Mutating a nanobody against a PRC-barrel domain protein

The target was a PRC-barrel domain protein from Roseobacteraceae, possibly a single domain of it: MLIRLRDLQTLSVESTDGAHHQVADLLARRDGTDVTHVATRLRRWFEGQGCAIRAAAFGAPDLSANVWPAAISEAEAGDAGSDGPVAVLCAPDALPDPADVAAAEDGSALAYLSAAEGAPVTGADGEAAGTVLDLIVDTEKRRVAMIVVNSGPGGTAHQRVIPAEALSKIDWNAGDLHLSCDASQVGEAPDLHELGDRIEGHWYNRVLAYYGFG

The starting nanobody, numbered sequentially along the chain, was: QVQLQESGGGLVQAGGSLRLSCAASGGSSIIPNMGWFRQAPGKEREFVAASTISGVDTYYADSVRGRFTISRDNAKNTVYLEMNSLKPEDTAVYYCAAETLVRDRYGKLKWYVFWGQGTQVTVSS

The two are predicted to dock like this:
């Protein structure tokens, strides 16, 4: 399922015992597209901890019910500490530091995907292609599928989509994103406003074809 | 910087109803948690109610459970408090609160609570 990061951030986590926790962000490899963890807010309002939970524990989001089902109990999600079989790391009153989550896993550098908001995107020609507005996540493949950029002048600029296949350099944390195509190609790319509430496979294939990946 | 604007306060007779509203503007469009606190004269500020952005998880202080209902309109970044069966002890300044992630200068995401200026609710007998 292809979903905007912004929509995922509005979901409750539905655990195996029916308890709910709030989705906060996603962790991905800092220089790639693999989504590794879902970061959640657990337990109490205004006093809760943030946890990184392995993305493989999550099923298909249900936008009509505003939930993202996960194969975890509330106890496992909330009492994870550093040693939980599903939750990797929790932090009091904050999301876990990506470096600490990486150290608890395989040491590969991670970044929160929300850090990409506002990042400049540079074409292969060195020209500005726009700034990141949102990401589109494939929850089944657990990857960033596309980025959405504000391309054009003023507050009514187009919301152009760029498939991850067109990214030649990725650093989500530093906001350093480079394309394998010229910036001018983004200016005529399919516009996110052509989508309803759902990003369908035929629309995604149209985007891939436009950039020559399809 | 998130800014919160409360409205809907006023004077009401015991047993009456009021609806408070709080609109958030500025900052991120994602505000994971919004809620209400209140402070009566000479007392500490106390929790009243809160809701997650999904609306699936809602929380109430015992003193208001069953009488107050919290809801959100995420399209407007607005939280509501429906207050029914009001009692004189509900008299207080009601403060809107919003909790969101704020990125510090080192890139670390921390929870931060933003507060409104408050709206007066007075329940007369």
């Amino acid at each position: 399922m292809l979903i905007r990061l912004r929509d995922l951030q509005t979901l409750s986590v539905e655990s195996t015992d029916g308890a709910h926790h709030q989705v906060a962000d996603l962790l991905a490899r800092r220089d790639g597209t693999d989504v590794t963890h879902v970061a959640t807010r657990l337990r109490r309002w205004f006093e809760g901890q943030g946890c990184a939970i392995r993305a493989a524990a999550f099923g298909a989001p249900d936008l009509s019910a505003n939930v993202w089902p996960a194969a975890i109990s509330e106890a496992e999600a909330g009492d994870a500490g550093s040693d939980g079989p599903v939750a990797v790391l929790c932090a009091p009153d904050a999301l876990p530091d990506p470096a600490d989550v990486a150290a608890a896993e395989d040491g590969s550098a991670l970044a929160y995907l929300s850090a990409a908001e506002g990042a400049p995107v540079t074409g292969a020609d060195g020209e500005a292609a726009g700034t990141v507005l949102d990401l589109i996540v494939d929850t089944e493949k657990r990857r960033v599928a596309m980025i959405v950029v504000n391309s054009g002048p003023g507050g009514t600029a187009h919301q152009r989509v760029i498939p991850a296949e067109a990214l030649s350099k990725i650093d989500w944390n530093a906001g350093d994103l480079h394309l394998s195509c010229d910036a001018s190609q983004v200016g005529e790319a399919p516009d996110l406003h052509e989508l309803g509430d759902r990003i369908e496979g035929h629309w995604y294939n149209r985007v891939l074809a436009y950039y020559g990946f399809g | 910087q998130v800014q919160l604007q409360e409205s809907g306060g006023g004077l009401v007779q015991a047993g009456g109803s009021l609806r408070l509203s709080c609109a958030a503007s500025g900052g991120s469009s994602i505000i994971p948690n919004m809620g209400w606190f209140r402070q009566a004269p000479g007392k500490e500020r106390e929790f009243v109610a809160a809701s997650t952005i999904s609306g699936v998880d809602t929380y109430y202080a015992d003193s208001v459970r069953g009488r107050f209902t919290i809801s959100r309109d995420n399209a407007k970044n607005t939280v509501y408090l429906e207050m029914n069966s009001l009692k004189p002890e509900d008299t207080a300044v009601y403060y809107c609160a919003a909790e969101t992630l704020v990125r510090d200068r080192y890139g670390k995401l921390k929870w931060y609570v933003f507060w409104g200026q408050g709206t007066q609710v007075t329940v007369s007998s």

All structures and binding changes here were predicted by computation, not measured.

The first step mutated W to F at position 111 in the binder's CDR3, and the variant was predicted to outperform the starting design. The tryptophan had rested against target A24, R41, D93 and A94. Phenylalanine kept the backbone hydrogen bond to D93 and traded A24 for G50 and L95, so the smaller ring probably fitted more comfortably. This became the baseline.

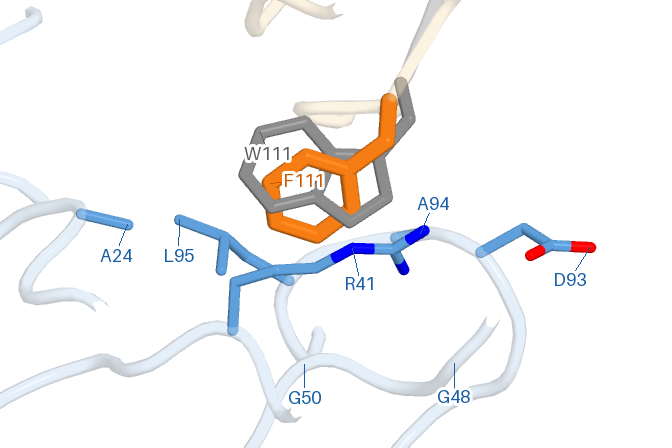
W to F at position 111 near target R41, D93, A94 and L95, with the old side chain gray, the new one orange and target residues blue. Only one of the repeated predictions is pictured each time, with dashes for its possible hydrogen bonds; the discussion ignores those that don't recur across predictions.

The next step combined N to L at position 33 in CDR1 with R to S at position 105 in CDR3. The predicted effect was stronger binding. The asparagine had contacted target F46, whereas leucine reached W45 as well, and binder F47 also settled against F46. Position 105 made no steady contact in either form. A hydrophobic side chain plausibly suited these aromatic rings, although the mutations were not separated. Both were carried forward.

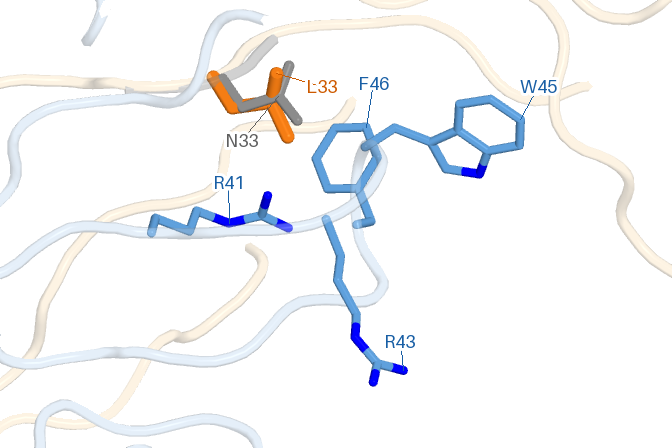
N to L at position 33 beside target R41, R43, W45 and F46.

With A to P at position 98 and L to Q at position 109, both in CDR3, predicted binding dropped. Glutamine kept the leucine's contacts with target L95 and added a hydrogen bond to D25, but left target Y112. Proline lost the alanine's faint contact with target F46, as binder A97 and V113 also came off that ring. Lost hydrophobic packing may have outweighed the new bond. Neither mutation was kept.

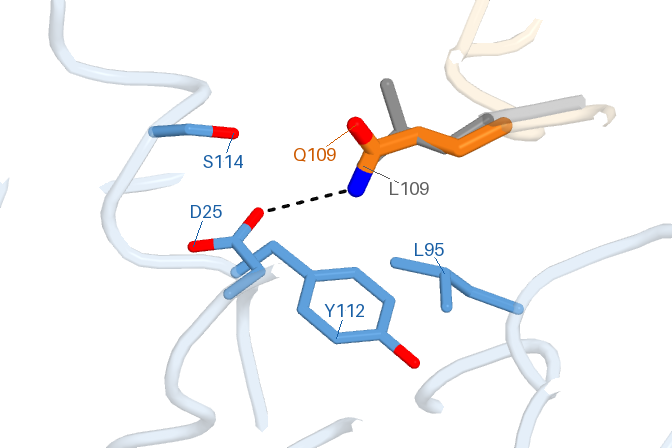
L to Q at position 109 with target D25, L95, Y112 and S114.

Mutating Y to S at position 106 and Y to K at position 112, both in CDR3, left the nanobody a stronger binder in the prediction. Neither position held a steady target contact before or after. Elsewhere, binder S54 exchanged a backbone hydrogen bond to target N66 for packing against it. The contacts did not explain the gain. Both mutations joined the baseline.

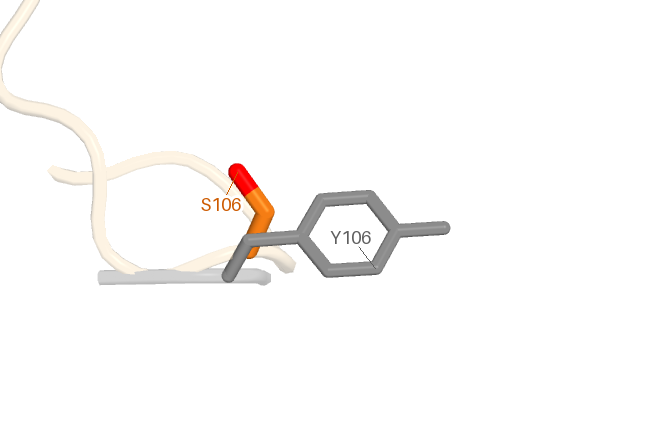
Y to S at position 106, with no target residue near enough to draw.

The binder with M to I at position 34 in CDR1 was predicted to fall far below the baseline. Methionine had only grazed target F46, and isoleucine grazed W45 instead. Binder L33 and F47 lost F46, however, and binder P32 lost its backbone hydrogen bond to target Q22. Position 34 usually points into a nanobody's core, so the branched replacement may have shifted CDR1. M34 stayed.

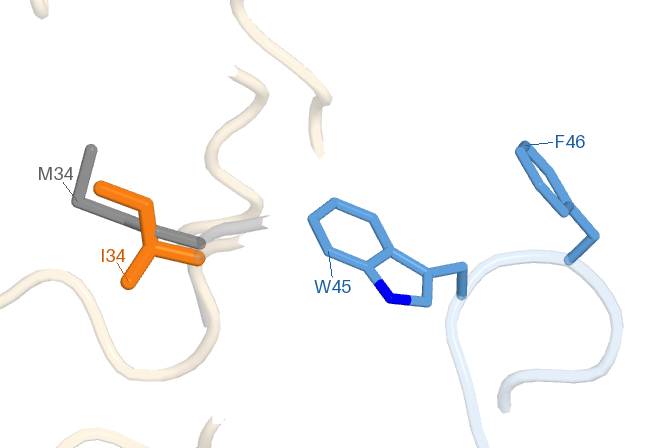
M to I at position 34 near target W45 and F46.

Under M to W at position 34 together with V to N at position 113 in CDR3, the modelled interaction was strongly disfavoured. Tryptophan made no steady target contact, and asparagine only brushed target F46, where valine had packed. The bond from binder P32 to target Q22 also went. Core crowding, polarity beside the ring, or both could have been responsible. The baseline was unchanged.

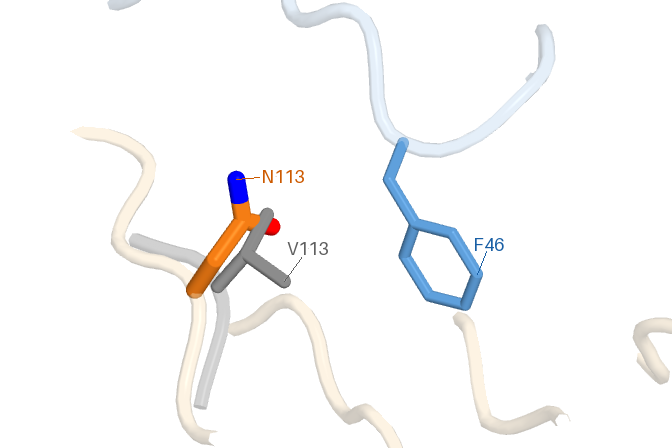
V to N at position 113 next to target F46.

The variant carrying L to G at position 101 in CDR3 greatly underperformed the baseline in predicted binding. Leucine had lain against target L95, and glycine had no side chain to replace it. Binder L109 also lost target Y112, and binder F111 lost target A24. A new hydrogen bond from binder R103 to target S114 did not compensate. The leucine, which was retained, probably both covered L95 and steadied the loop.

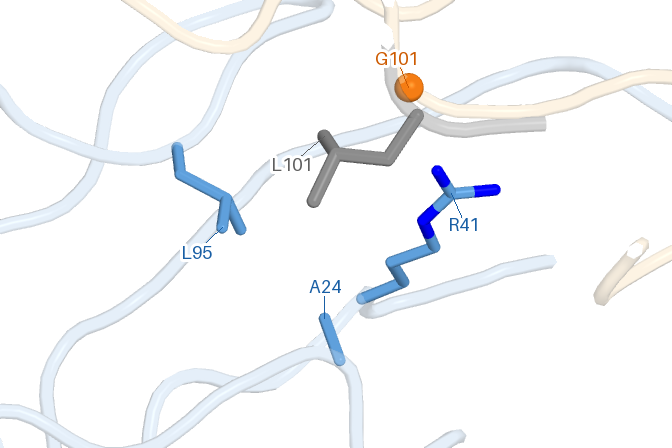
L to G at position 101 with target A24, R41 and L95.

The expected effect of A to V at position 98 in CDR3 was binding neither stronger nor weaker. Both side chains made only marginal contact with target F46, so the added bulk apparently found little to do. Binder S54 regained its backbone hydrogen bond to target N66 in place of packing. The baseline kept alanine.

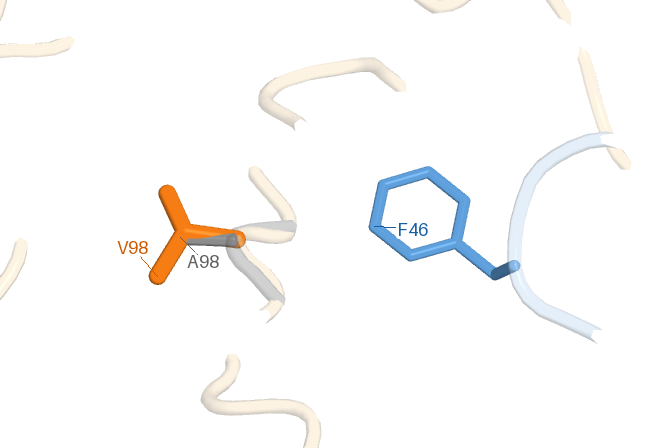
A to V at position 98 near target F46.

Given G to S at position 35 in CDR1, computed binding fell sharply. Glycine had just reached target F46, while serine made no steady contact. Binder A50 lost F46, and binder P32 and T52 lost target Q22, although binder S54 gained contacts along target T10 to S12. Even a small side chain may have taken space that F46 needed. Glycine was kept.

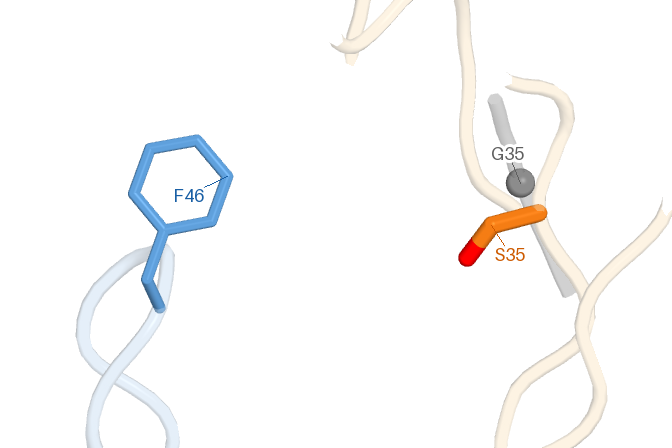
G to S at position 35 near target F46.

Mutating R to I at position 103 and F to M at position 111, both in CDR3, left a much weaker predicted binder. Arginine had skimmed target S114 and A115, and phenylalanine had occupied the site between target A24, R41 and D93 to L95. The variant could not be placed reliably on the target, so its contacts were unknown. Losing the flat ring was a plausible but unisolated cause. The pair was dropped.

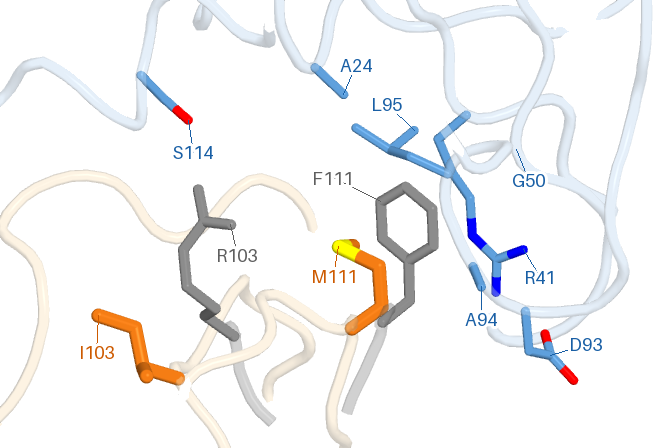
F to M at position 111 and R to I at position 103, laid onto the earlier pose near target R41, D93, L95 and S114.

The binder with A to I at position 50 in CDR2 was expected to underperform the baseline by a wide margin. Alanine had packed against target F46, but isoleucine met W45 instead. Binder L33 lost target R43 and F46, and the bond from binder P32 to target Q22 disappeared. The larger side chain seemed to crowd the aromatic pair despite being hydrophobic. A50 stayed.

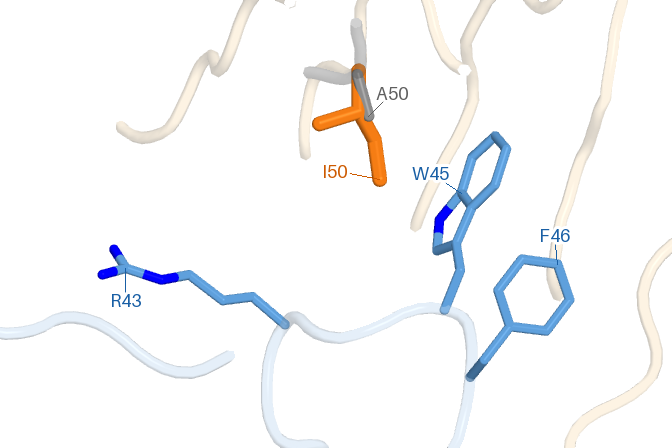
A to I at position 50 beside target R43, W45 and F46.

With L to N at position 101 and F to M at position 111 in CDR3, the interaction was predicted to be heavily disfavoured. Both original side chains had contacted target L95, and again no trustworthy binding pose emerged. The recurrence with M111 suggested a need for the ring, but the earlier glycine result showed that losing L101 could be costly by itself. Neither mutation was adopted.

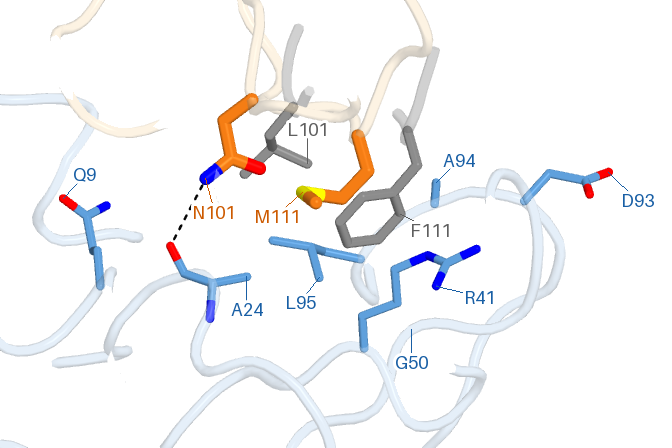
F to M at position 111 and L to N at position 101 near target A24, R41, D93 and L95.

The variant carrying L to E at position 33 in CDR1 trailed the baseline badly in predicted binding. Leucine had spanned target R43, W45 and F46. Glutamate kept W45 and formed a salt bridge with target R41, but binder positions 33, 47 and 50 all lost F46. The charge pairing apparently could not replace hydrophobic cover of that ring. L33 remained.

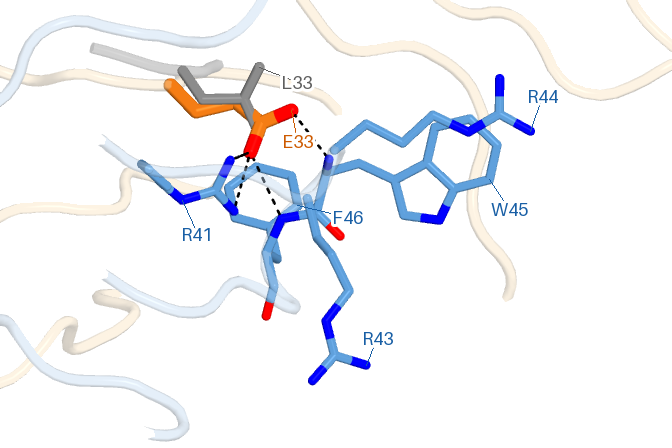
L to E at position 33 among target R41, R43, W45 and F46.

The predicted effect of L to T at position 33 with K to G at position 110 in CDR3 was far weaker binding. Threonine retained target F46 but not R43 or W45, and binder P32 and T52 lost target Q22. Glycine, like lysine, only grazed target D93 and A94. Threonine was perhaps too short and polar, though glycine could also have loosened CDR3. Both were set aside.

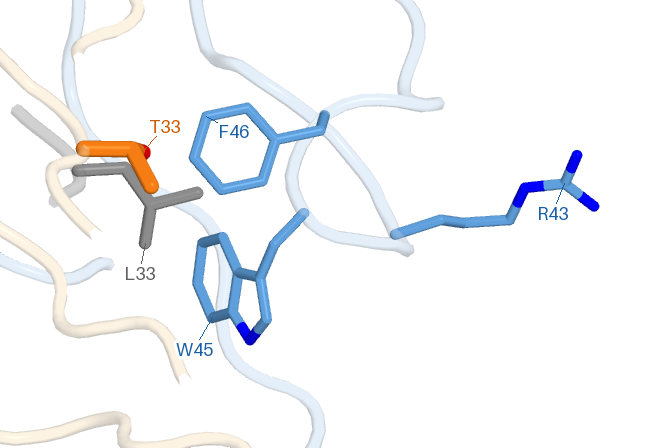
L to T at position 33 with target R43, W45 and F46.

Given D to I at position 57 in CDR2 and A to V at position 98, modelled binding dropped steeply. Aspartate had hydrogen-bonded to target S12 and H20, whereas isoleucine merely packed against H20. Valine made no steady contact. Since V98 alone had been about neutral, the loss of these polar bonds was the likelier cause. The baseline stood.

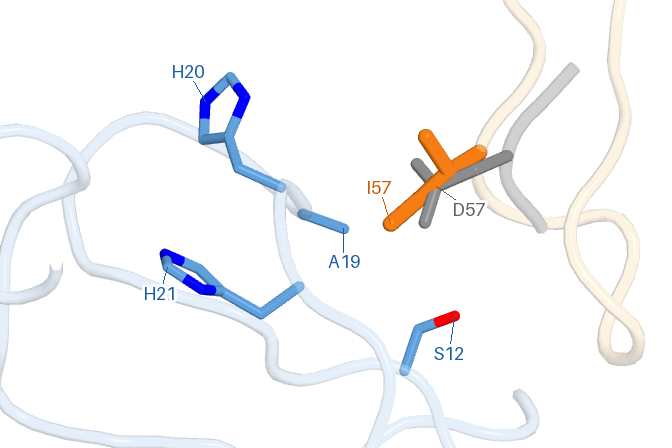
D to I at position 57 near target S12 and H20.

Combining M to I at position 34 with A to M at position 50 left the nanobody a far weaker binder by prediction. M50 still contacted target F46, as alanine had, but I34 lost the faint contact there and binder L33 lost both target W45 and F46. I34 alone had already been very costly, so the contribution of M50 was unclear. Neither was kept.

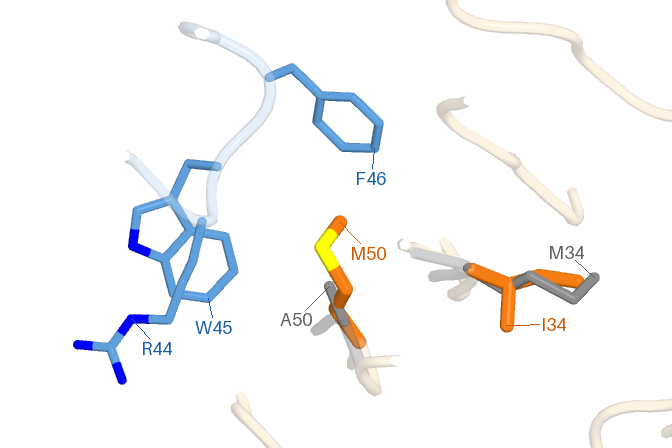
A to M at position 50 and M to I at position 34 near target R44, W45 and F46.

The best design came from the fourth step and carried L33, S105, S106, F111 and K112. It had a confidently modelled interface and was predicted to bind far better than the start: QVQLQESGGGLVQAGGSLRLSCAASGGSSIIPLMGWFRQAPGKEREFVAASTISGVDTYYADSVRGRFTISRDNAKNTVYLEMNSLKPEDTAVYYCAAETLVRDSSGKLKFKVFWGQGTQVTVSS

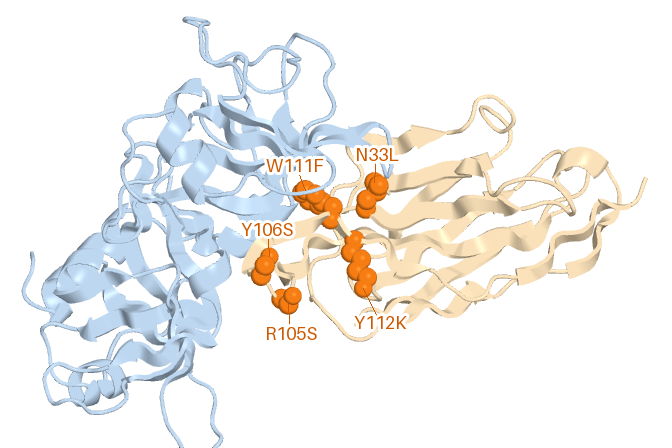
The final complex, with the target pale blue, the binder pale orange and side chains that differ from the start as orange spheres.

Overall, the predictions favoured a close hydrophobic fit around target W45 and F46. Binder L33 and F47 contacted both rings, while F37, A50, A97 and V113 surrounded F46. This patch appeared to need leucine rather than a polar residue at position 33, small residues at 35 and 50, and methionine at 34.

Around target D93 to L95, the predictions favoured phenylalanine at binder position 111 and leucines at 101 and 109, with backbone hydrogen bonds from positions 109 and 111. Polar partners suited other sites: binder D57 bonded to target S12 and H20, the backbone of binder P32 to target Q22, and binder E99 formed salt bridges with target R41 and R43, although P32 and E99 were never mutated. The predictions argued against adding bulk at 35 or 50, stripping hydrophobic cover from target F46 or L95 even for a new polar bond, and making position 57 nonpolar.